The target was a nucleoside diphosphate kinase regulator from Oxalobacteraceae, or possibly one domain of it, and the binder was an 84-residue miniprotein.

Target sequence: MKPEIFVLASDAERLENIADRLPASAVDCKNALLDELARADIVEADQLPARVVTMNSSVRFEVSEPREEFCLTLVYPADLNTAPNQISVLTPMGTALLGMAEGNTIEWPRRDGQAVQVRVLEVLSQWNGQACLRAAQ

Starting binder sequence: SELKRKLEELKELLEEYLSKEEEDEELEEKIDEVMEEVYKYFKKHPKKSSIVRKVFEIYFDYGKPELKEEYKYLLNIVKQLIKQ

Computed backbone of the complex, before any changes:
């Protein structure tokens, strides 16, 4: 059972454009991203719930098997730089985190085919397309 | 060291891949093979985890880079691993 996700309309539009321009070799990546966008509640900035992972959010999350914790920033590919704590939205993990609320868990495939549980522990920052909204700060 | 030699090999492959305008599937496969070797080394030595190493592992465990920007980011990660 996948949890409900919320995505800003401006981000959804940009992500669809990115997916449309992906090379043919990236069909699995494209399909995964478009599937998440298709099930998402697409909202304007004033309707985005608090503590939801957005593009450019810093997120503390854990994966199962083995249980491991991460704190990474979810970014568009064009925004990747030299910081060692970035995850592209096009990676399977990045796609899994997009739009998730704090406390929610999603099952997501590992490369070896084994599903792991990805749980959002804390959304450290949230972006509404204009400004960073610090989570509960 | 065995890890450093593999990381240098991976760096050279990534630099070659990024120097080309077109996708080179043979290079992508070779990069993936060497990434797997580094990944296996990291799994044998779990006590030395770092944020850079964890990011490398996420990029391998949960798919592979699809765009040049992601390969470029991976190269930066590999360079940082070499310096550690």
């Amino acid at each position: 059972m996948k949890p409900e996700i919320f995505v800003l309309a401006s981000d959804a539009e940009r992500l669809e454009n990115i997916a449309d321009r992906l090379p043919a070799s990236a069909v699995d990546c494209k399909n995964a991203l478009l599937d998440e966008l298709a099930r998402a509640d697409i909202v304007e900035a004033d309707q985005l719930p608090a503590r939801v992972v957005t593009m450019n959010s810093s997120v503390r999350f854990e994966v199962s098997e083995p249980r491991e914790e991460f704190c990474l920033t979810l970014v568009y590919p064009a925004d990747l730089n030299t910081a060692p704590n970035q995850i592209s939205v096009l990676t399977p993990m990045g796609t899994a985190l997009l739009g998730m609320a704090e406390g929610n868990t999603i099952e997501w495939p590992r490369r070896d085919g084994q599903a792991v549980q990805v749980r959002v522990l804390e959304v450290l920052s949230q972006w509404n397309g204009q400004a960073c909204l610090r989570a509960a700060q | 060291s065995e890890l450093k030699r593999k990381l240098e090999e991976l760096k050279e492959l990534l630099e070659e891949y990024l120097s080309k305008e077109e996708e080179d599937e043979e290079l992508e496969e070779k990069i993936d093979e060497v990434m797997e070797e580094v990944y296996k080394y990291f799994k044998k030595h779990p006590k030395k985890s770092s944020i850079v190493r964890k990011v490398f592992e996420i990029y391998f465990d949960y798919g592979k880079p699809e765009l040049k920007e992601e390969y470029k980011y991976l190269l930066n990660i590999v360079k940082q691993l070499i310096k550690q």

The site on the target comprised a stretch from P77 to M93, strand residues around F70, a patch from L22 to C29, and W108, R110 and R111. The binder met it mainly through its third and fourth helices and the loop between them. All structures and binding effects described here came from computation rather than experiment. Each mutant was made from, and compared with, the best design so far.

The first mutant changed Y to L at position 62 and E to G at position 70. Binder Y62 had packed against target P92, M93, R110 and V116, and binder E70 had hydrogen-bonded to target S88. Predicted affinity fell sharply. No reliable binding mode emerged, and the two substitutions could not be judged separately.

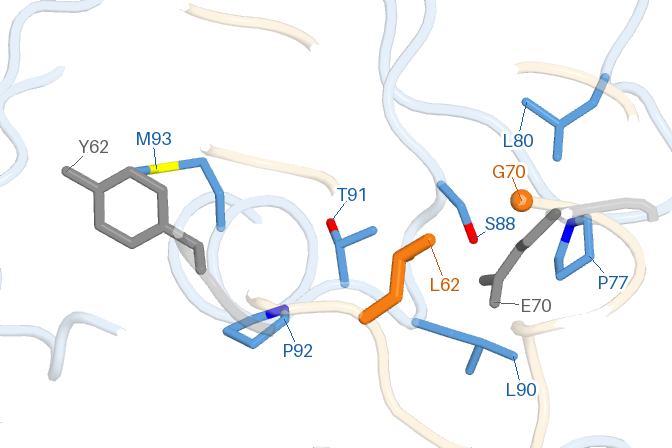
Y to L at position 62 and E to G at position 70, overlaid on the earlier pose near target S88, P92 and M93, with old side chains gray, new ones orange and target residues blue. Throughout, dashed lines are the polar contacts of just the one model drawn; the discussion ignores those that don't recur across predictions.

E to S at position 23 replaced a loop residue resting against target P23. The substitution was predicted to be tolerated. Serine made no lasting contact, suggesting that this peripheral interaction contributed little.

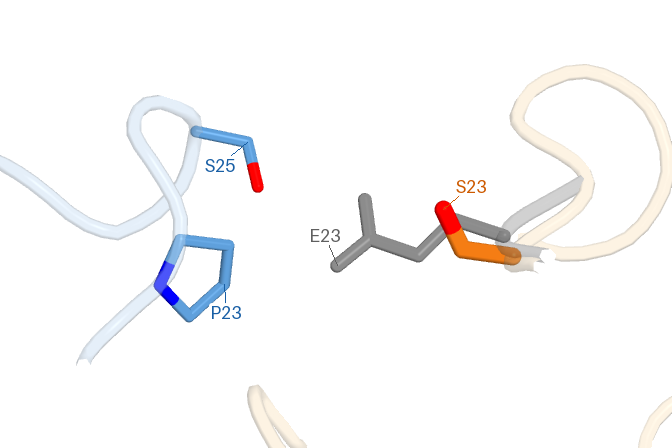
E to S at position 23, with target P23 and S25.

The next mutant combined Y to M at position 62, E to H at position 66 and E to F at position 70. The original residues had touched the target around P92, at A26 and C29, and at S88, respectively. The predicted effect was strongly negative. Again the binder found no dependable pose. Both such mutants had replaced binder Y62 and E70, implicating one or both.

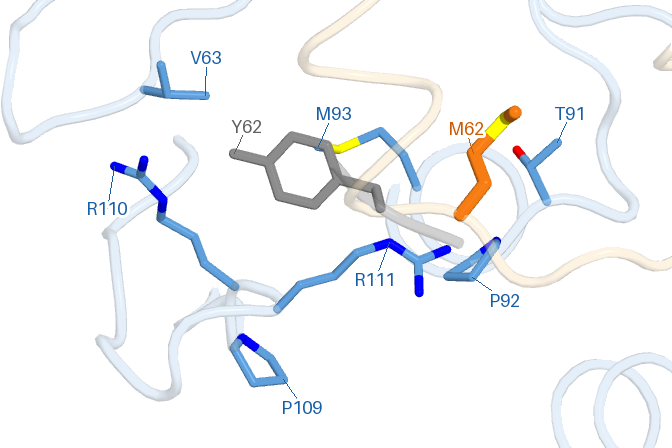
Y to M at position 62, with target P92, M93 and R110.

D to H at position 32 and E to R at position 69 removed a salt bridge to target R111 and packing on target P77. Predicted affinity hardly moved. Histidine hydrogen-bonded to target R111 and arginine reached the target's A78 backbone, perhaps making up for the losses.

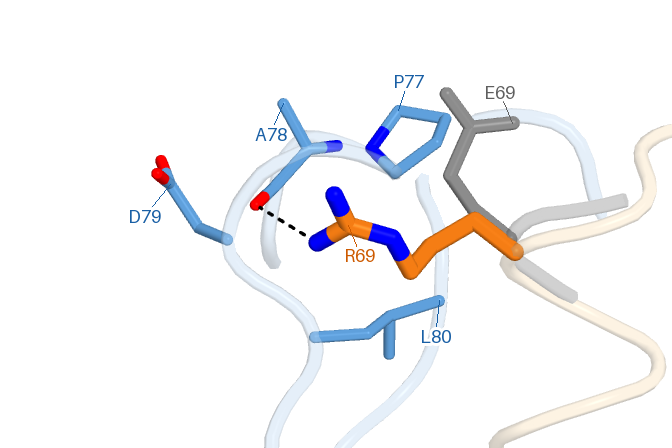
E to R at position 69, with target P77, A78 and L80.

Another mutant carried Y to F at position 39, F to Y at position 60 and E to R at position 66. Binder Y39 had made no regular contact, F60 had lain against target R111, and E66 against target A26 and C29. The combination was predicted to be tolerated. Tyrosine preserved the contacts with target R111, while arginine formed a salt bridge to target D28, with no net benefit.

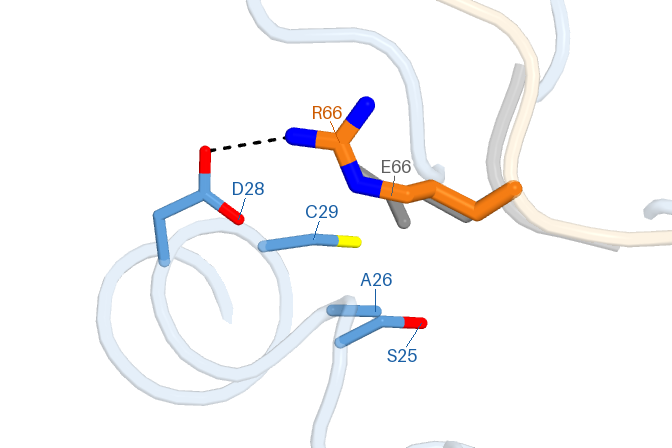
E to R at position 66, with target A26, D28 and C29.

V to Y at position 52 enlarged a residue that only grazed target P84. The predicted effect was neutral. The ring packed on that proline, but binder I77 lost it and binder Q80 lost its bond to target T82, so gains and losses may have cancelled.

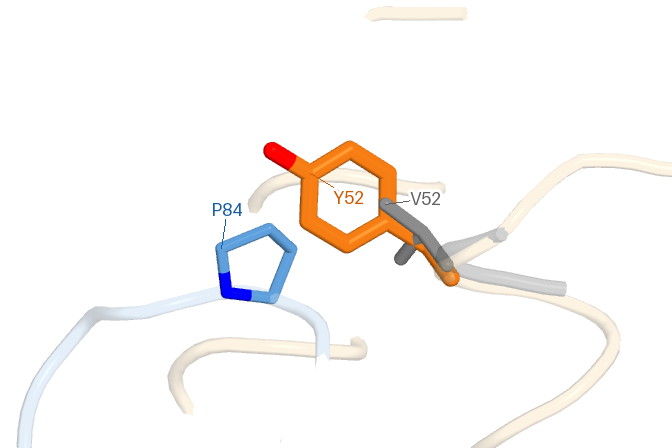
V to Y at position 52, with target P84.

F to Y at position 60 was then paired with Y to Q at position 62, altering the rings beside target R111 and target P92 and M93. The pair was predicted to boost binding and was carried forward. Binder Y60 stayed against target R111. Binder Q62 packed on target P92 and W108 and hydrogen-bonded to T91 and the M93 backbone. An amide can both donate and accept hydrogen bonds, which probably suited these polar groups. Since Y60 had appeared in a neutral mutant, Q62 was the likelier contributor, although it was not tested alone.

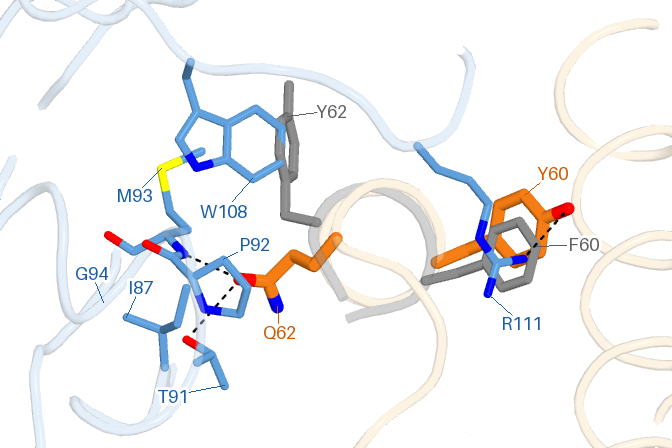
Y to Q at position 62 and F to Y at position 60, with target T91, M93, W108 and R111.

S to E at position 49 added charge to a loop residue with no consistent target contact. Predicted affinity fell. The glutamate lay close to target E68, making repulsion between the acids a likely cause.

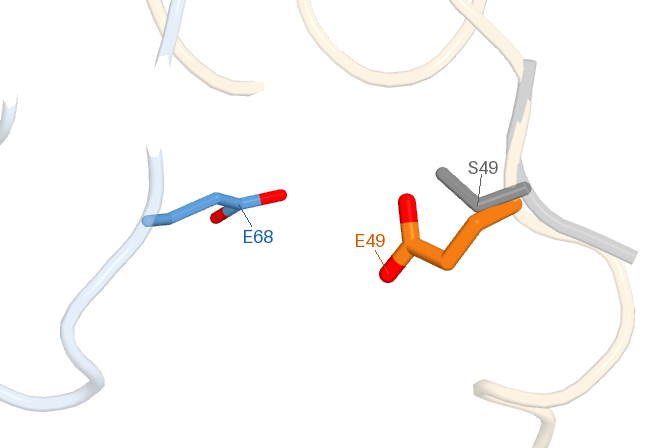
S to E at position 49, with target E68.

D to S at position 61 came with G to P at position 63. The aspartate had touched target W108, formed a salt bridge to R110 and bonded to the R111 backbone; the glycine had only brushed target R111. The pair was predicted to be tolerated. Serine retained the backbone bond and proline packed on target P92, so the salt bridge appeared dispensable in this setting.

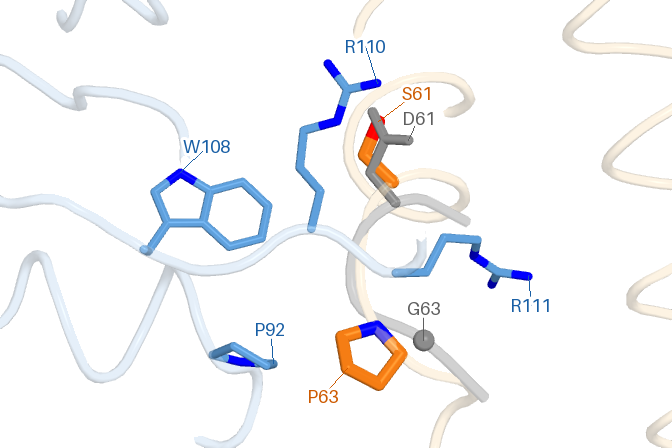
D to S at position 61 and G to P at position 63, with target P92, R110 and R111.

The following mutant combined K to E at position 47, D to E at position 61 and K to N at position 83. Of the old residues, only D61 had steadily engaged the target, at W108, R110 and R111. Predicted affinity rose, and all three substitutions were retained. Binder E61 kept the packing and backbone bond without the salt bridge, the other two remained out of contact, and binder Y59 regained a bond to the target's S88 backbone. These contacts did not clearly explain the gain.

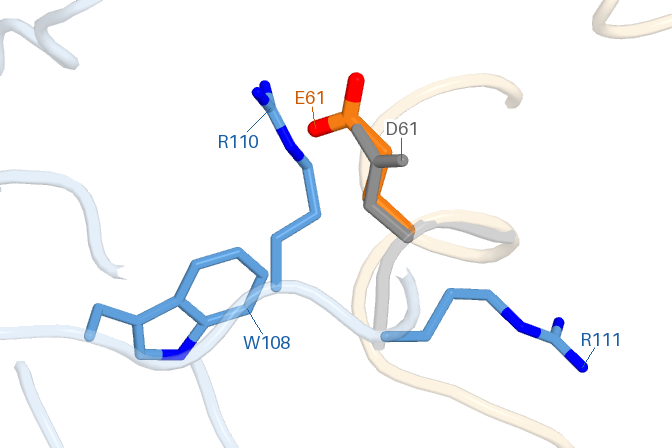
D to E at position 61, with target W108, R110 and R111.

V to T at position 55 altered a third-helix residue that packed on target N85. It was predicted to be advantageous and joined the best design so far. Threonine packed on target L72 and P84 and hydrogen-bonded to the P84 backbone, while binder I51 and I58 gained packing nearby. Similar to valine in shape but bearing a hydroxyl, it probably suited the place where a hydrophobic surface met exposed backbone.

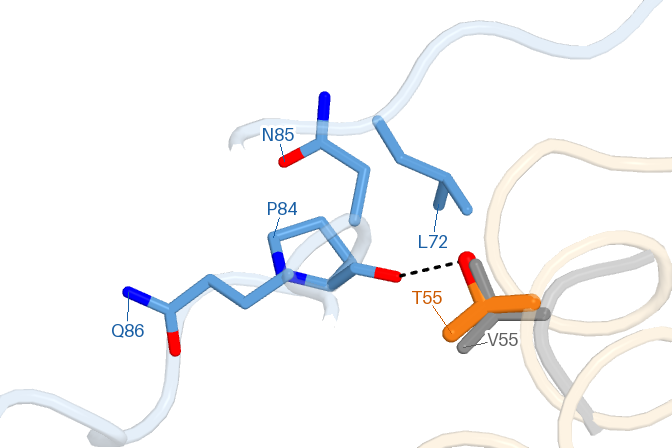
V to T at position 55, with target L72, P84 and N85.

Y to S at position 59, E to G at position 61 and N to D at position 76 were introduced together. Binder Y59 had packed on target I87 and bonded to the Q86 and S88 backbone, E61 had rested on target R110, and N76 had bonded to the target's N81 backbone. The set was predicted to be severely damaging. All these contacts disappeared, as did those of binder T55 with target L72 and P84. Serine was probably too short to replace tyrosine, though any of the substitutions could have contributed.

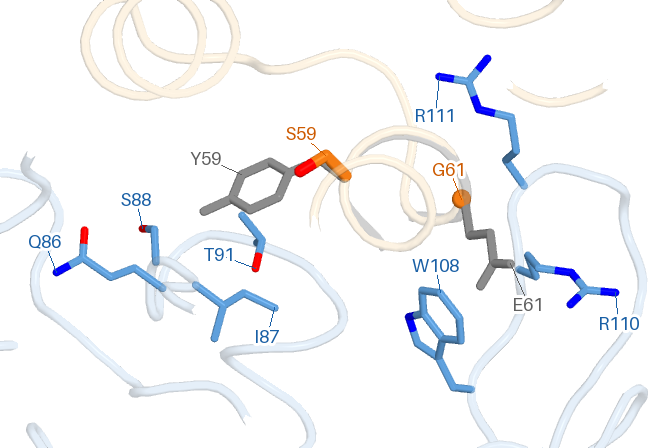
E to G at position 61 and Y to S at position 59, with target Q86, I87, S88 and R110.

E to Q at position 61 neutralized the residue lying on target R110 and bonded to the R111 backbone. Predicted affinity held steady. Glutamine kept both contacts and touched target W108, again suggesting that charge was unnecessary here.

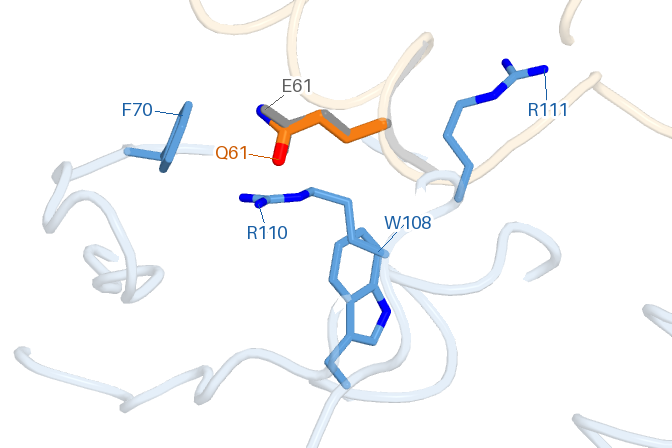
E to Q at position 61, with target W108, R110 and R111.

Y to K at position 59 accompanied E to L at position 66. The tyrosine had spanned target Q86 to S88, and the glutamate had packed on target A26 and hydrogen-bonded to the D28 and C29 backbone. The pair was predicted to diminish binding greatly. Lysine kept only the bond to target Q86, and leucine only packing on target C29. Lost backbone bonds at either site could have been responsible.

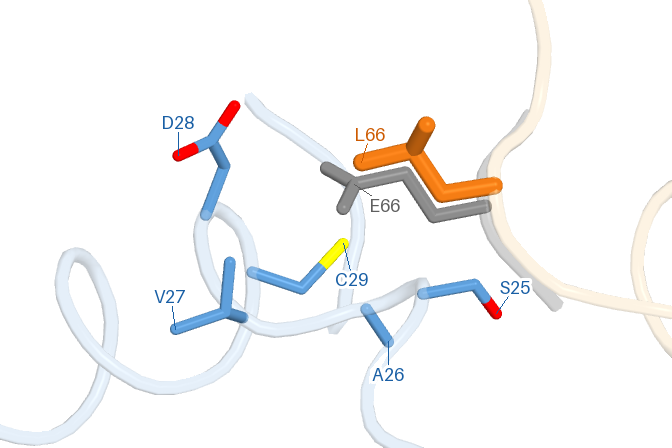
E to L at position 66, with target A26, D28 and C29.

Y to F at position 60 and Q to Y at position 62 restored the starting residues, replacing those against target R111 and target T91, P92, M93 and W108. Predicted affinity dropped steeply. Phenylalanine maintained its contacts, but tyrosine lay toward target V63, R110 and V116 and lacked the bond to T91. This reinforced the inference that glutamine fitted position 62 better.

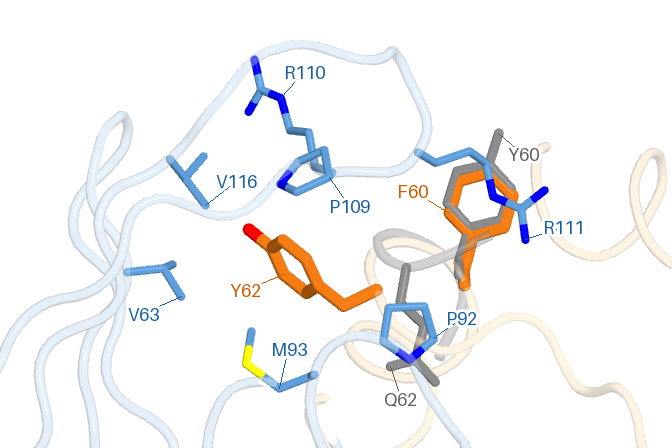
Q to Y at position 62 and Y to F at position 60, with target M93, R110, R111 and V116.

E to Y at position 66, made alone, replaced the glutamate bonded to the target's D28 and C29 backbone. The predicted effect was strongly negative. Tyrosine packed on target A26 and C29 without those bonds, and binder T55 lost its bond to target P84. As arginine had been tolerated in an earlier background, the position seemed to need a flexible polar side chain rather than an acid specifically.

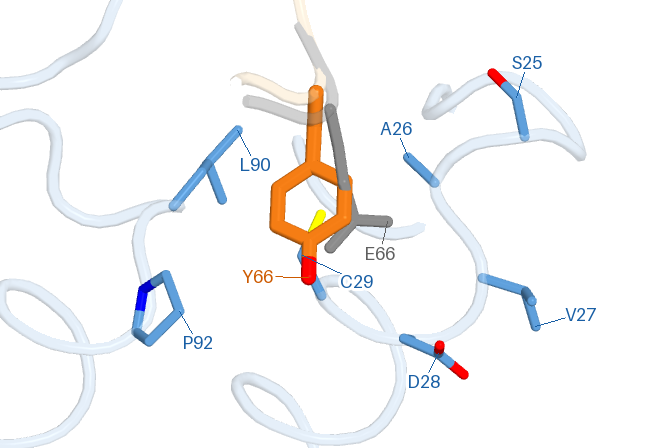
E to Y at position 66, with target A26, D28 and C29.

A further mutant carried V to A at position 52, K to L at position 54 and N to L at position 76. Binder V52 had skimmed target P84, K54 had packed on target E68 and F70 and bonded to the E69 backbone, and N76 had bonded to target N81. Together they were predicted to be highly damaging. The binder shifted, alanine made no contact, and the leucines merely packed on target F70 and T82. Their inability to form side-chain hydrogen bonds was a plausible cause.

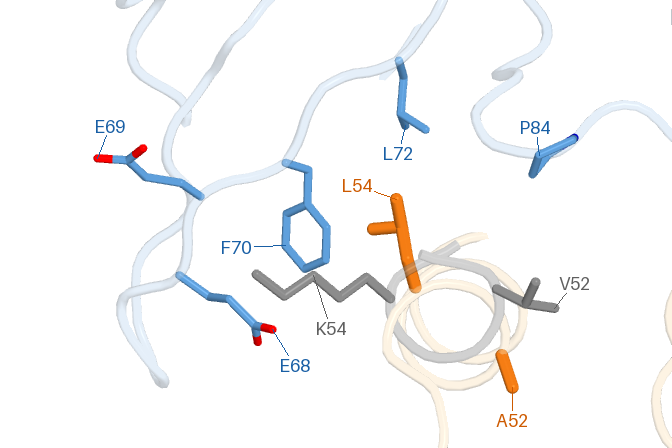
K to L at position 54 and V to A at position 52, with target E68, E69, F70 and P84.

I to V at position 51, Y to E at position 59 and E to L at position 61 replaced residues touching target P84, N85 and L133, target Q86 to S88, and target R110 and R111, respectively. Predicted affinity fell. Valine retained only target P84 and glutamate scarcely reached target Q86, whereas leucine preserved the earlier contacts. The loss therefore probably arose at position 51 or 59.

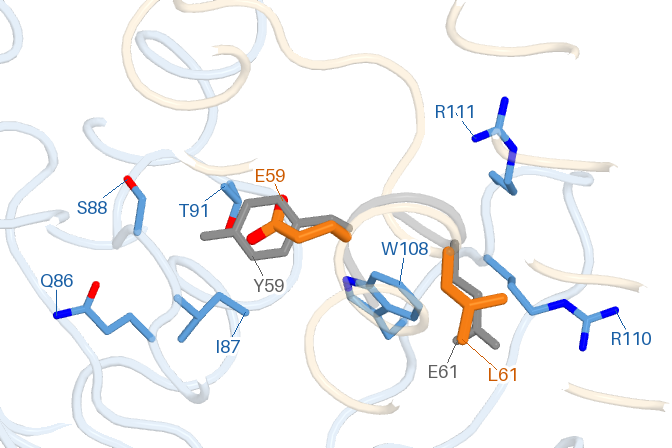
E to L at position 61 and Y to E at position 59, with target Q86, S88, R110 and R111.

The best design overall was the one that emerged from V to T at position 55, and it also carried binder E47, Y60, E61, Q62 and N83. Its predicted binding was far better than that of the starting design, and its interface was modelled with confidence.

Final binder sequence: SELKRKLEELKELLEEYLSKEEEDEELEEKIDEVMEEVYKYFKKHPEKSSIVRKTFEIYYEQGKPELKEEYKYLLNIVKQLINQ

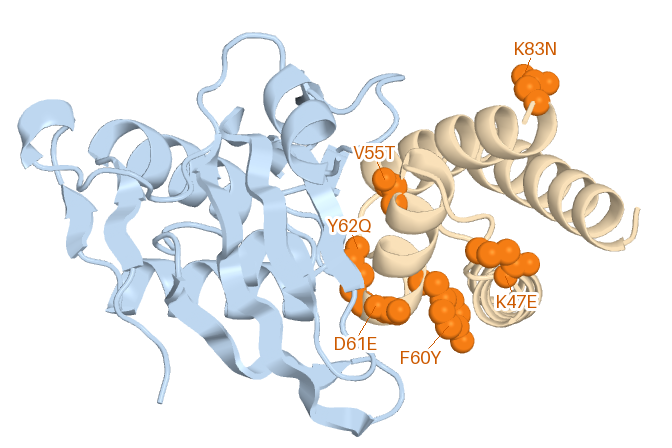
The whole final complex, with the target pale blue, the binder pale orange and side chains that differ from the start as orange spheres.

Overall, the predictions favored a binder that combined packing with hydrogen bonds to the target's exposed backbone. The clearest preferences were threonine at position 55, beside target L72 and P84, and a flexible polar residue at position 66, beside target D28 and C29. Evidence from combined substitutions supported glutamine at position 62 for target T91 and M93, tyrosine at position 59 for target Q86 to S88, and, less directly, retention of binder K54, E70 and N76. Binder I58 and Y73 also made extensive contacts but were never varied. Position 61 accepted several side chains while keeping its backbone bond to target R111, and positions 23, 32 and 69 appeared permissive. The predictions disfavored an acid at position 49 near target E68, a bulky ring at position 66, and hydrophobic replacements that gave up backbone hydrogen bonds.